Q: A histidine sits among methionines on the strands of this target, the copper chaperone PCu(A)C from Idiomarina.

The target's sequence: MRTLLAGIFTLLMTSTVYADVVTFSEGWARESIPGAENGAAYGKLANPSQEVLIIKGVSGSVADKVEVHTHVMTDGMMSMQQVKALELPPNEQITFEPGSYHFMLFGLLSPLKSGQSFDLQLHFTNGETQPVTIRVK

The starting 70-residue minibinder: LEELVDEKVNEAIRELREDPSRGYEFLARELGEEGMELFDIIWASPDKNLEKDREGFREAFRRAFRRLFQ

The predicted pose of the binder on its target:
């Protein structure tokens, strides 16, 4: 007489979680103004890591070209400058807001409409890329 | 209402053409954040054809005035 071996069948489910390089929140853009060929997007960008992160570019299918821009006041003179390499030190946040840092959307392929969402791709100097979501309001 | 809107639009375009910094300050003062958004979009364009932006300015000033009355 053979006693049955009670086989415990333990199925270990290992899930791979893709961690974002940065934390991005409150991504928004305004509905396109009449006749506008360009747009702007905003949000909050945080570096939760202990490494300096550098964004070297941005892209997205919504436009021909996407750039990081900011406004600089020097001696009462306003200038708009492209930020070709955006440094984000450990545990720091950069707020993208009107009149400050923003994603410039050059050559919109179609007007931005309220209720639409689209992604931009952040490109880092370490070779990583990350999507960020923009909601049109 | 529309005459006042058009007056503000013409002033905004004039200020931007004469001095972008004054134009920015005018938009921020009169329209707040929405004025700064408009400047971000407009001033990035290599072709500063502000006449293409006129209707966008008009809508923004119209919204601002309606908030004052309602």
């Amino acid at each position: 007489m053979r006693t049955l071996l009670a086989g415990i069948f333990t199925l270990l489910m290992t899930s791979t979680v893709y961690a974002d390089v940065v934390t991005f929140s409150e991504g928004w853009a305004r509905e396109s103004i009449p006749g506008a060929e360009n747009g702007a997007a905003y949000g909050k960008l945080a570096n939760p890591s202990q490494e300096v992160l550098i964004i070297k570019g941005v892209s997205g299918s919504v436009a021909d070209k996407v750039e990081v821009h900011t406004h600089v006041m020097t001696d009462g003179m306003m200038s708009m400058q492209q930020v070709k390499a955006l440094e984000l030190p450990p545990n720091e946040q950069i707020t993208f807001e009107p009149g400050s840092y923003h994603f410039m959307l050059f050559g919109l392929l179609s007007p931005l409409k309220s209720g639409q969402s689209f992604d931009l791709q952040l490109h880092f100097t370490n070779g990583e890329t990350q999507p960020v979501t923009i909601r049109v309001k | 209402l529309e005459e006042l809107v058009d007056e503000k639009v013409n002033e905004a375009i004039r200020e931007l053409r004469e001095d972008p910094s004054r134009g920015y300050e005018f938009l921020a003062r009169e329209l707040g954040e929405e004025g700064m958004e408009l400047f971000d979009i407009i001033w990035a364009s290599p072709d500063k054809n502000l006449e293409k932006d006129r209707e966008g300015f008009r809508e923004a000033f119209r919204r601002a005035f309606r908030r004052l009355f309602q």

How are edits judged?

A: Structures are modelled and binding effects predicted from them; nothing is measured. Each step edits the best binder so far, called the reference, and is compared with it. Residues are the binder's unless assigned to the target.

Q: Is binding better after E25M/E55W/E59H, or not?

A: Not better; it's predicted to be about unchanged. M25 makes no lasting contact, and W55 and H59 on helix 4 only graze target P34, probably burying little surface.

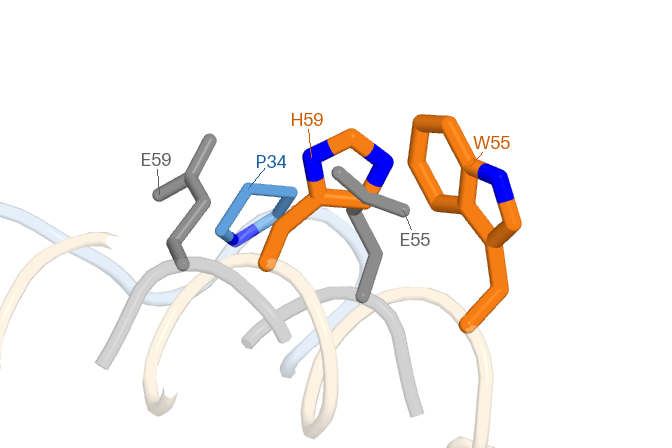
E55W/E59H near target P34, with old side chains gray, new ones orange and target residues blue. Here and below, any dashes link polar atoms that lie close in one sampled model; some don't hold up in repeat predictions, and the text doesn't count them.

Q: What happens to affinity with I41Q/E55M?

A: Predicted affinity falls sharply, and no reliable pose emerges. I41 on helix 3 lies against target N38 and G39, where a polar glutamine may be costly to bury, though E55M could contribute.

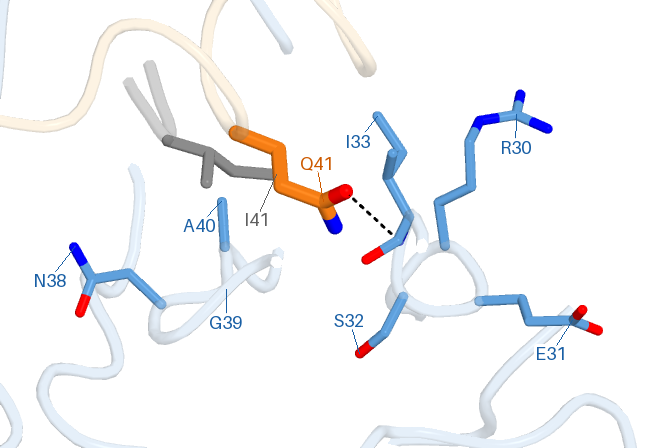
I41Q among target I33, N38, G39 and A40.

Q: What's D40E/A64Y likely to do to binding?

A: Likely nothing. Like D40, E40 hydrogen-bonds to the target's Y42, H71 and G99 backbone. Its longer chain also reaches target M80, without evident benefit here. Y64 has no steady partner.

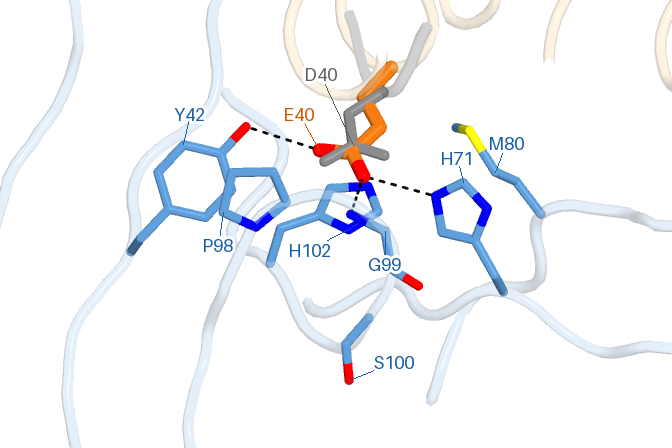
D40E beside target Y42, H71, M80 and G99.

Q: Is binding better after D40E/W43Y?

A: It's predicted to be much the same, so the starting design remains the reference. E40 again keeps the hydrogen bonds. Y43 rests on target S79 and M80, where W43 only brushes the methionine, but K52 loses its salt bridge to target E37.

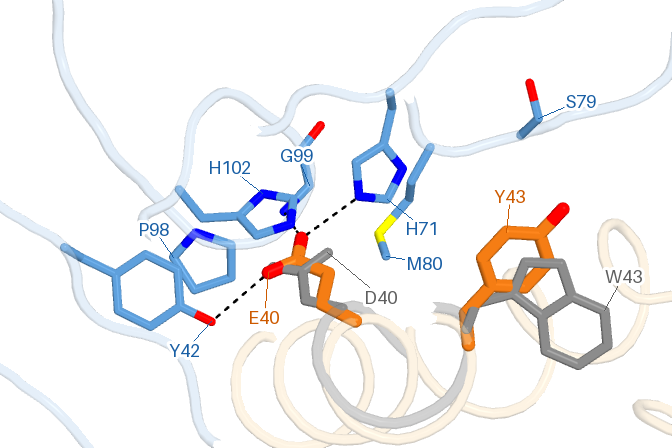
D40E/W43Y with target Y42, H71, S79 and M80.

Q: What happens to affinity with M36R/E37K/K52S?

A: It's predicted to plunge, leaving the pose uncertain. In the reference, M36 covers target P98 and G99, binder E37 pairs with target R30, and K52 pairs with target E37. Removing both salt bridges and adding positive charge near that arginine may explain it.

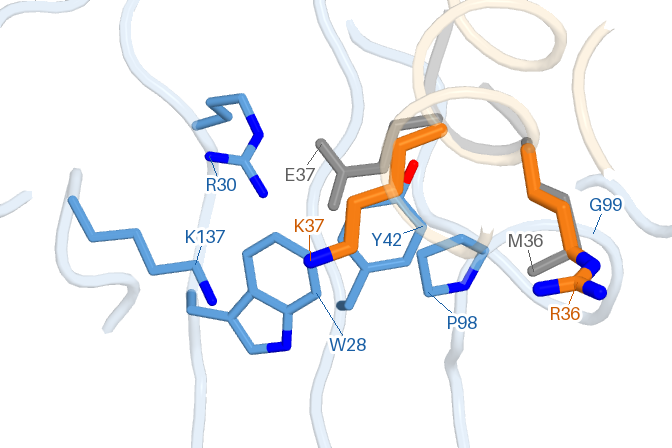
M36R/E37K laid onto the reference pose, near target W28, R30 and P98.

Q: What's Y24I/F39S/K52R likely to do?

A: Likely diminish binding, with no dependable pose. Y24 and F39 both lean on target M78, so losing their rings is a plausible cause, though K52R isn't excluded.

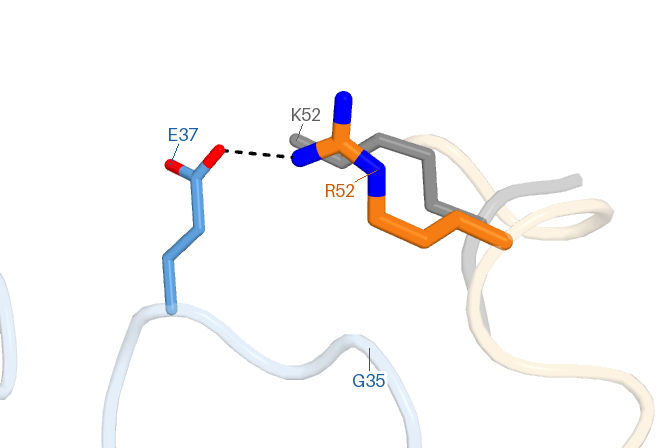
K52R near target G35 and E37.

Q: Is binding better after E37A/W43Y/D53Y, or not?

A: Better, yes, in the prediction, and this becomes the reference. Unlike D53, Y53 engages the target's loop at I33, G35 and A36, while Y43 settles on target M80. A37 gives up target W28 and the R30 salt bridge but still touches target Y42 and P98. New packing may outweigh that loss, though no edit is isolated.

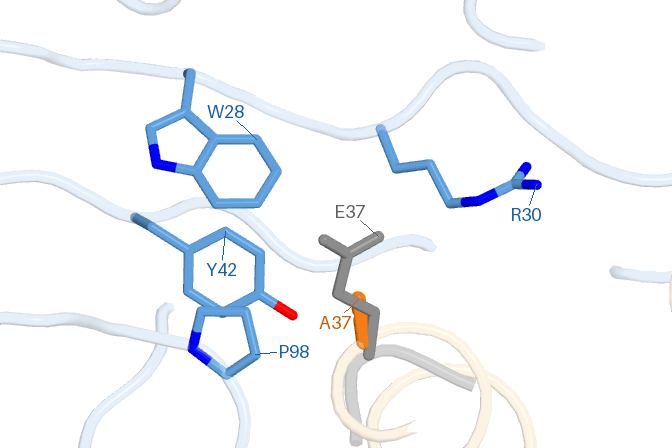
E37A facing target W28, R30, Y42 and P98.

Q: What happens to affinity when D40E/P46R is introduced?

A: Predicted affinity rises, and both edits carry forward. E40 retains the hydrogen bonds and adds packing against target H71, M80 and P98; R46, in a loop, has no stable contact. Since earlier variants with D40E are neutral, the contacts don't settle why this pair helps.

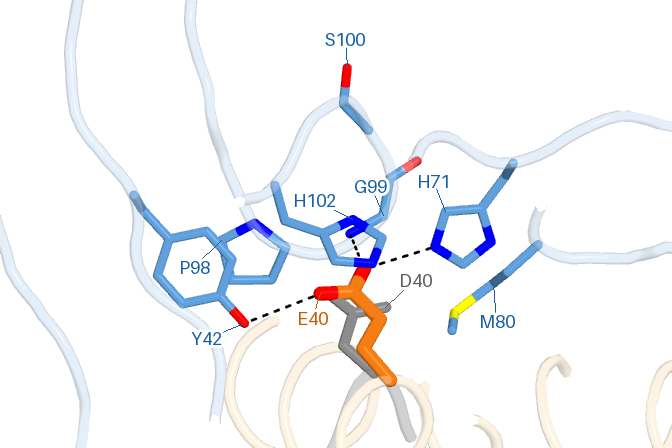
D40E among target Y42, H71, M80 and P98.

Q: What's S21F/M36Q/G56R likely to do to binding?

A: Likely diminish it greatly. F21 touches target M73 and M78 but forfeits serine's hydrogen bond to the latter's backbone. Q36 keeps methionine's neighbors, while R56 brings positive charge close to target R30. The lost bond and the repulsion may both matter.

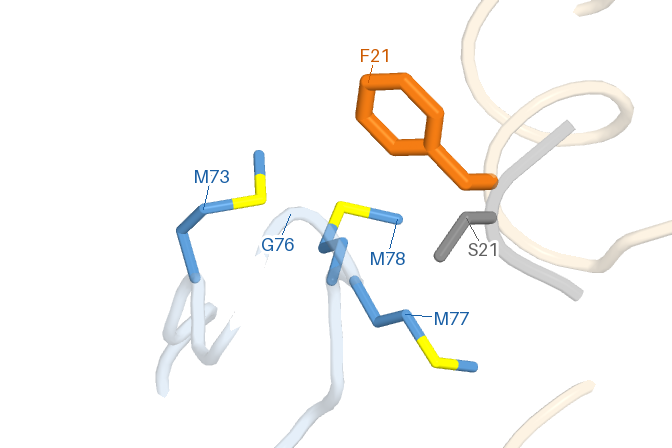
S21F beside target M73, M77 and M78.

Q: Does F39M/S45Y improve binding?

A: No, it's predicted to be far worse. Y45 gains a hydrogen bond to target N38 and contact with target F106, but M39 loses phenylalanine's hold on target H71, M78 and M80. That patch seems to want more than hydrophobicity, perhaps a rigid ring.

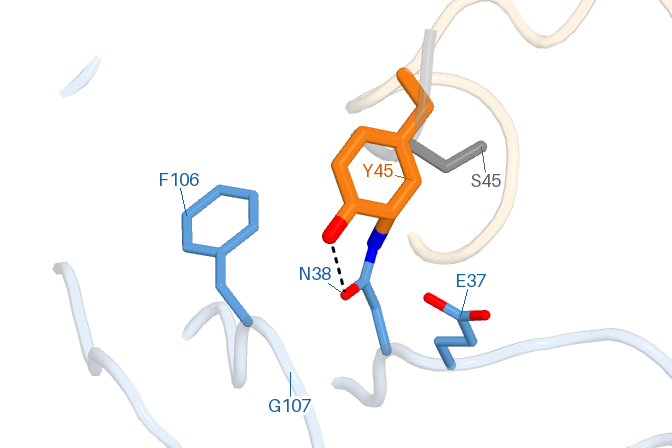
S45Y near target E37, N38 and F106.

Q: What happens to affinity with E40L/A44Y?

A: Computed affinity drops steeply. Y44 adds a hydrogen bond to target H69, and L40 finds nonpolar contacts, but glutamate's bonds to target Y42, H71 and G99 vanish. Leaving those polar groups unpartnered is probably expensive.

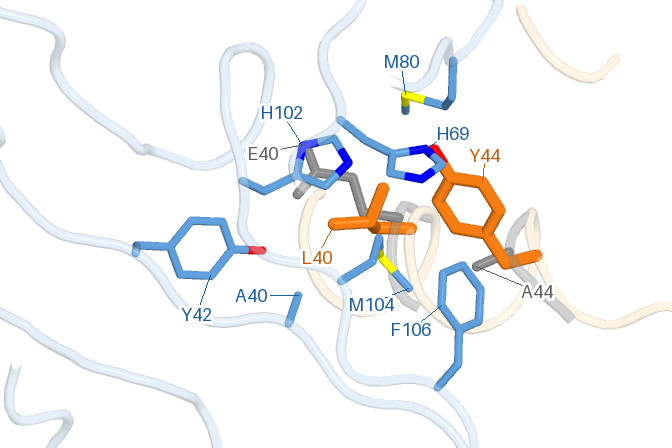
E40L/A44Y with target Y42, H69, M80 and M104.

Q: What's Y24L/E34D/L38R likely to do?

A: Likely weaken binding. L24 keeps target M78 but loses target H71. D34 preserves the salt bridge to target R30, while R38 puts a like charge beside that arginine. Reduced packing and repulsion are both candidates.

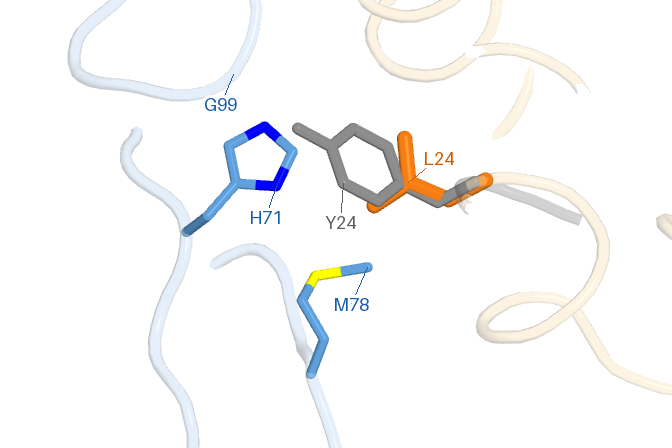
Y24L beside target H71, M78 and G99.

Q: Is binding better after D19W/L38D/E40Q, or not?

A: Not. It's predicted to be much worse, with no trustworthy pose. In the reference, D19 only skims target M77, so suspicion falls more on charging position 38 beside target I33 and neutralizing the hydrogen-bonding E40.

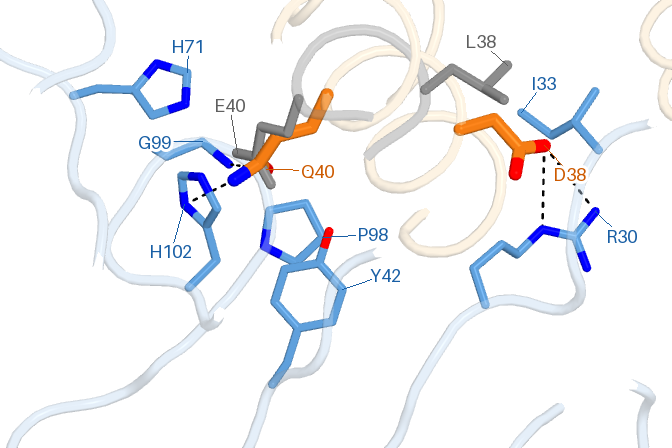
L38D/E40Q near target R30, I33, Y42 and H71.

Q: How does affinity respond to E34D/F39V?

A: It's expected to fall a long way. The shorter D34 loses the salt bridge to target R30, and V39 keeps only target M78 among phenylalanine's partners. S21's hydrogen bond also goes, suggesting that the loosening spreads to helix 2.

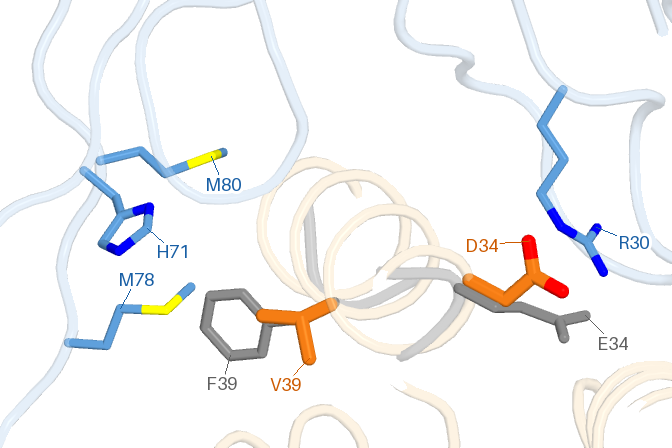
E34D/F39V with target R30, H71, M78 and M80.

Q: What's A44T/G56T likely to do to binding?

A: Likely enhance it, and this is the new reference. T44 keeps alanine's contacts with target M104 and F106 and adds side-chain and backbone hydrogen bonds with target N38. Threonine's methyl and hydroxyl seem suited to that mixed surface. T56 sits against target I33, which glycine hardly reaches, so either edit may be responsible.

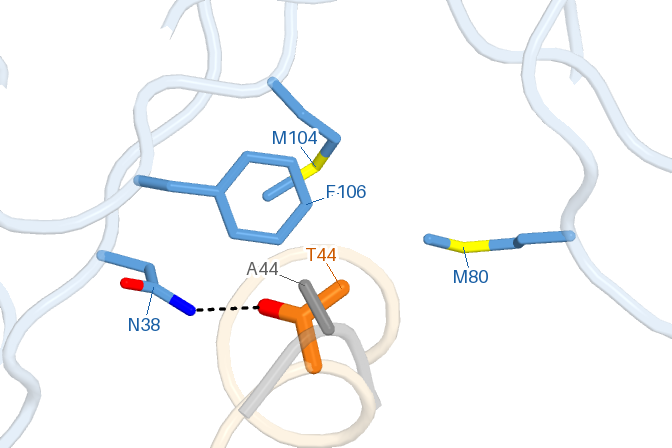
A44T among target N38, M80, M104 and F106.

Q: Is binding better after P20A/F39D?

A: No, the prediction is far worse. A20 loses just a glancing touch on target M78, whereas D39 abandons target H71, M78 and M80. A short, charged side chain is probably a poor partner for methionines.

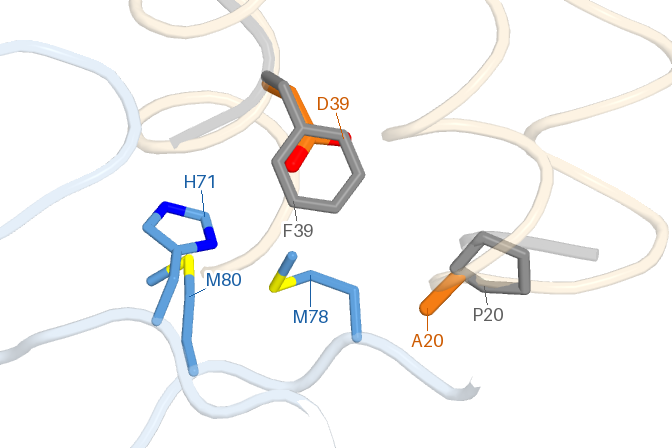
P20A/F39D near target H71, M78 and M80.

Q: What happens to affinity with F39D/E40Q/I41S?

A: Modelled affinity falls heavily, and the binder can't be placed reliably. Three adjacent interface positions lose a ring, a carboxylate and a branched hydrophobe together, so their shares can't be separated.

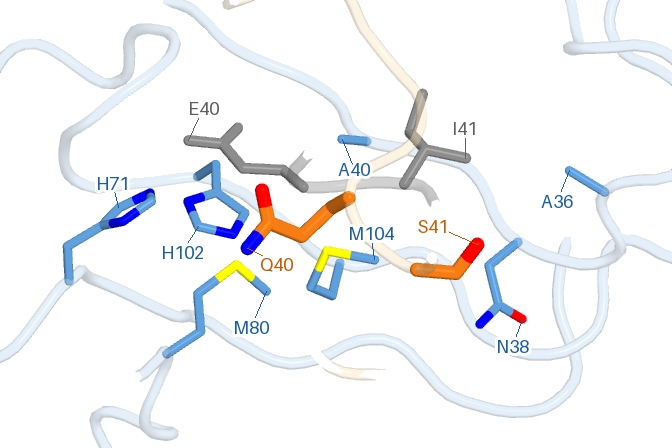
E40Q/I41S laid onto the reference pose, near target N38, A40, H71 and H102.

Q: What's M36H/E40S likely to do?

A: Likely reduce binding. H36 still covers target P98 and G99. S40 bonds to target H71, as Y24 now does, but seems too short to replace glutamate's packing or its bonds to target Y42 and G99.

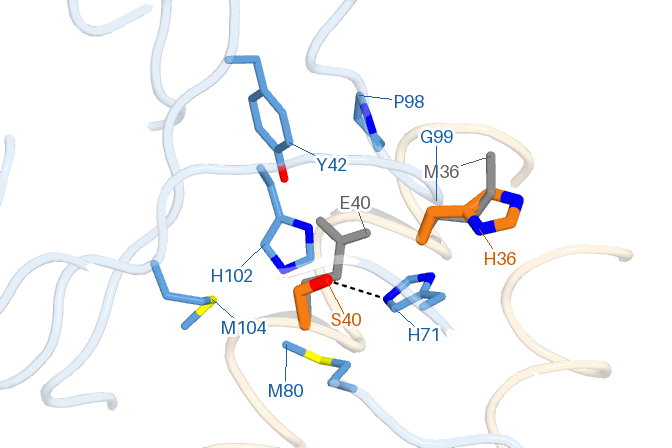
M36H/E40S with target Y42, H71, P98 and G99.

Q: Is binding better after E40M/T44I, or not?

A: Not. It's predicted to be far weaker, with no convincing pose. Both edits replace hydrogen-bonding side chains with nonpolar ones, presumably depriving target Y42, H71, G99 and N38 of partners.

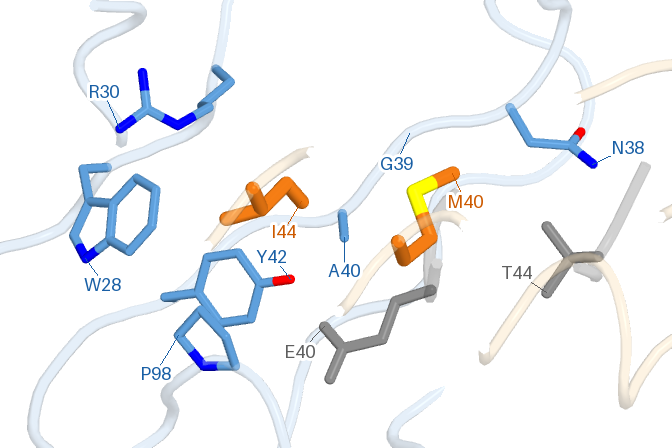
E40M/T44I laid onto the reference pose, near target N38, A40, Y42 and P98.

Q: Which design is best overall?

A: The one carrying E37A/D40E/W43Y/A44T/P46R/D53Y/G56T. It's predicted to bind far better than the start, with a confidently modelled interface.

Its sequence: LEELVDEKVNEAIRELREDPSRGYEFLARELGEEGMALFEIIYTSRDKNLEKYRETFREAFRRAFRRLFQ

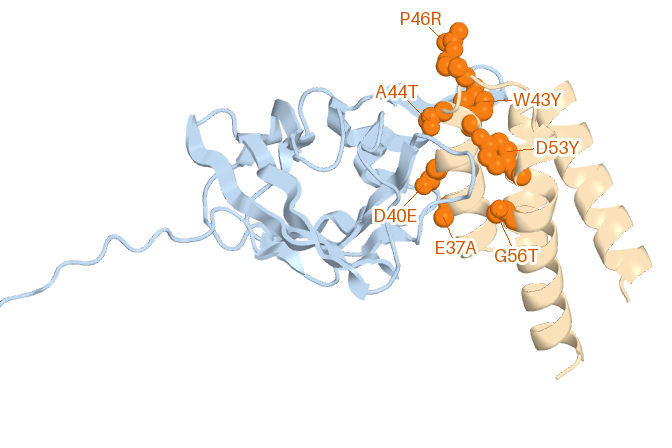
The final complex, with the target pale blue, the binder pale orange and side chains that differ from the start as orange spheres.

Q: What does this target want from a binder?

A: The predictions favor an interface centered on helix 3. Position 40 wants a carboxylate for the target's Y42, H71 and G99 backbone. Flanking it are phenylalanine at 39, against target H71, M78 and M80, and a hydrophobe such as isoleucine at 41, against target I33, G39 and A40. Threonine at 44 appears to suit the junction of target N38, M104 and F106.

Around that core, the favored design holds target M78 with S21's hydroxyl and Y24's ring, covers target P98 with M36 and A37, and meets target I33 with L38, Y53 and T56. Because the edits come in groups, these individual preferences are inferences. The predictions argue against replacing the ring at 39, removing the acid at 40, making 41 polar, or adding positive charge near target R30.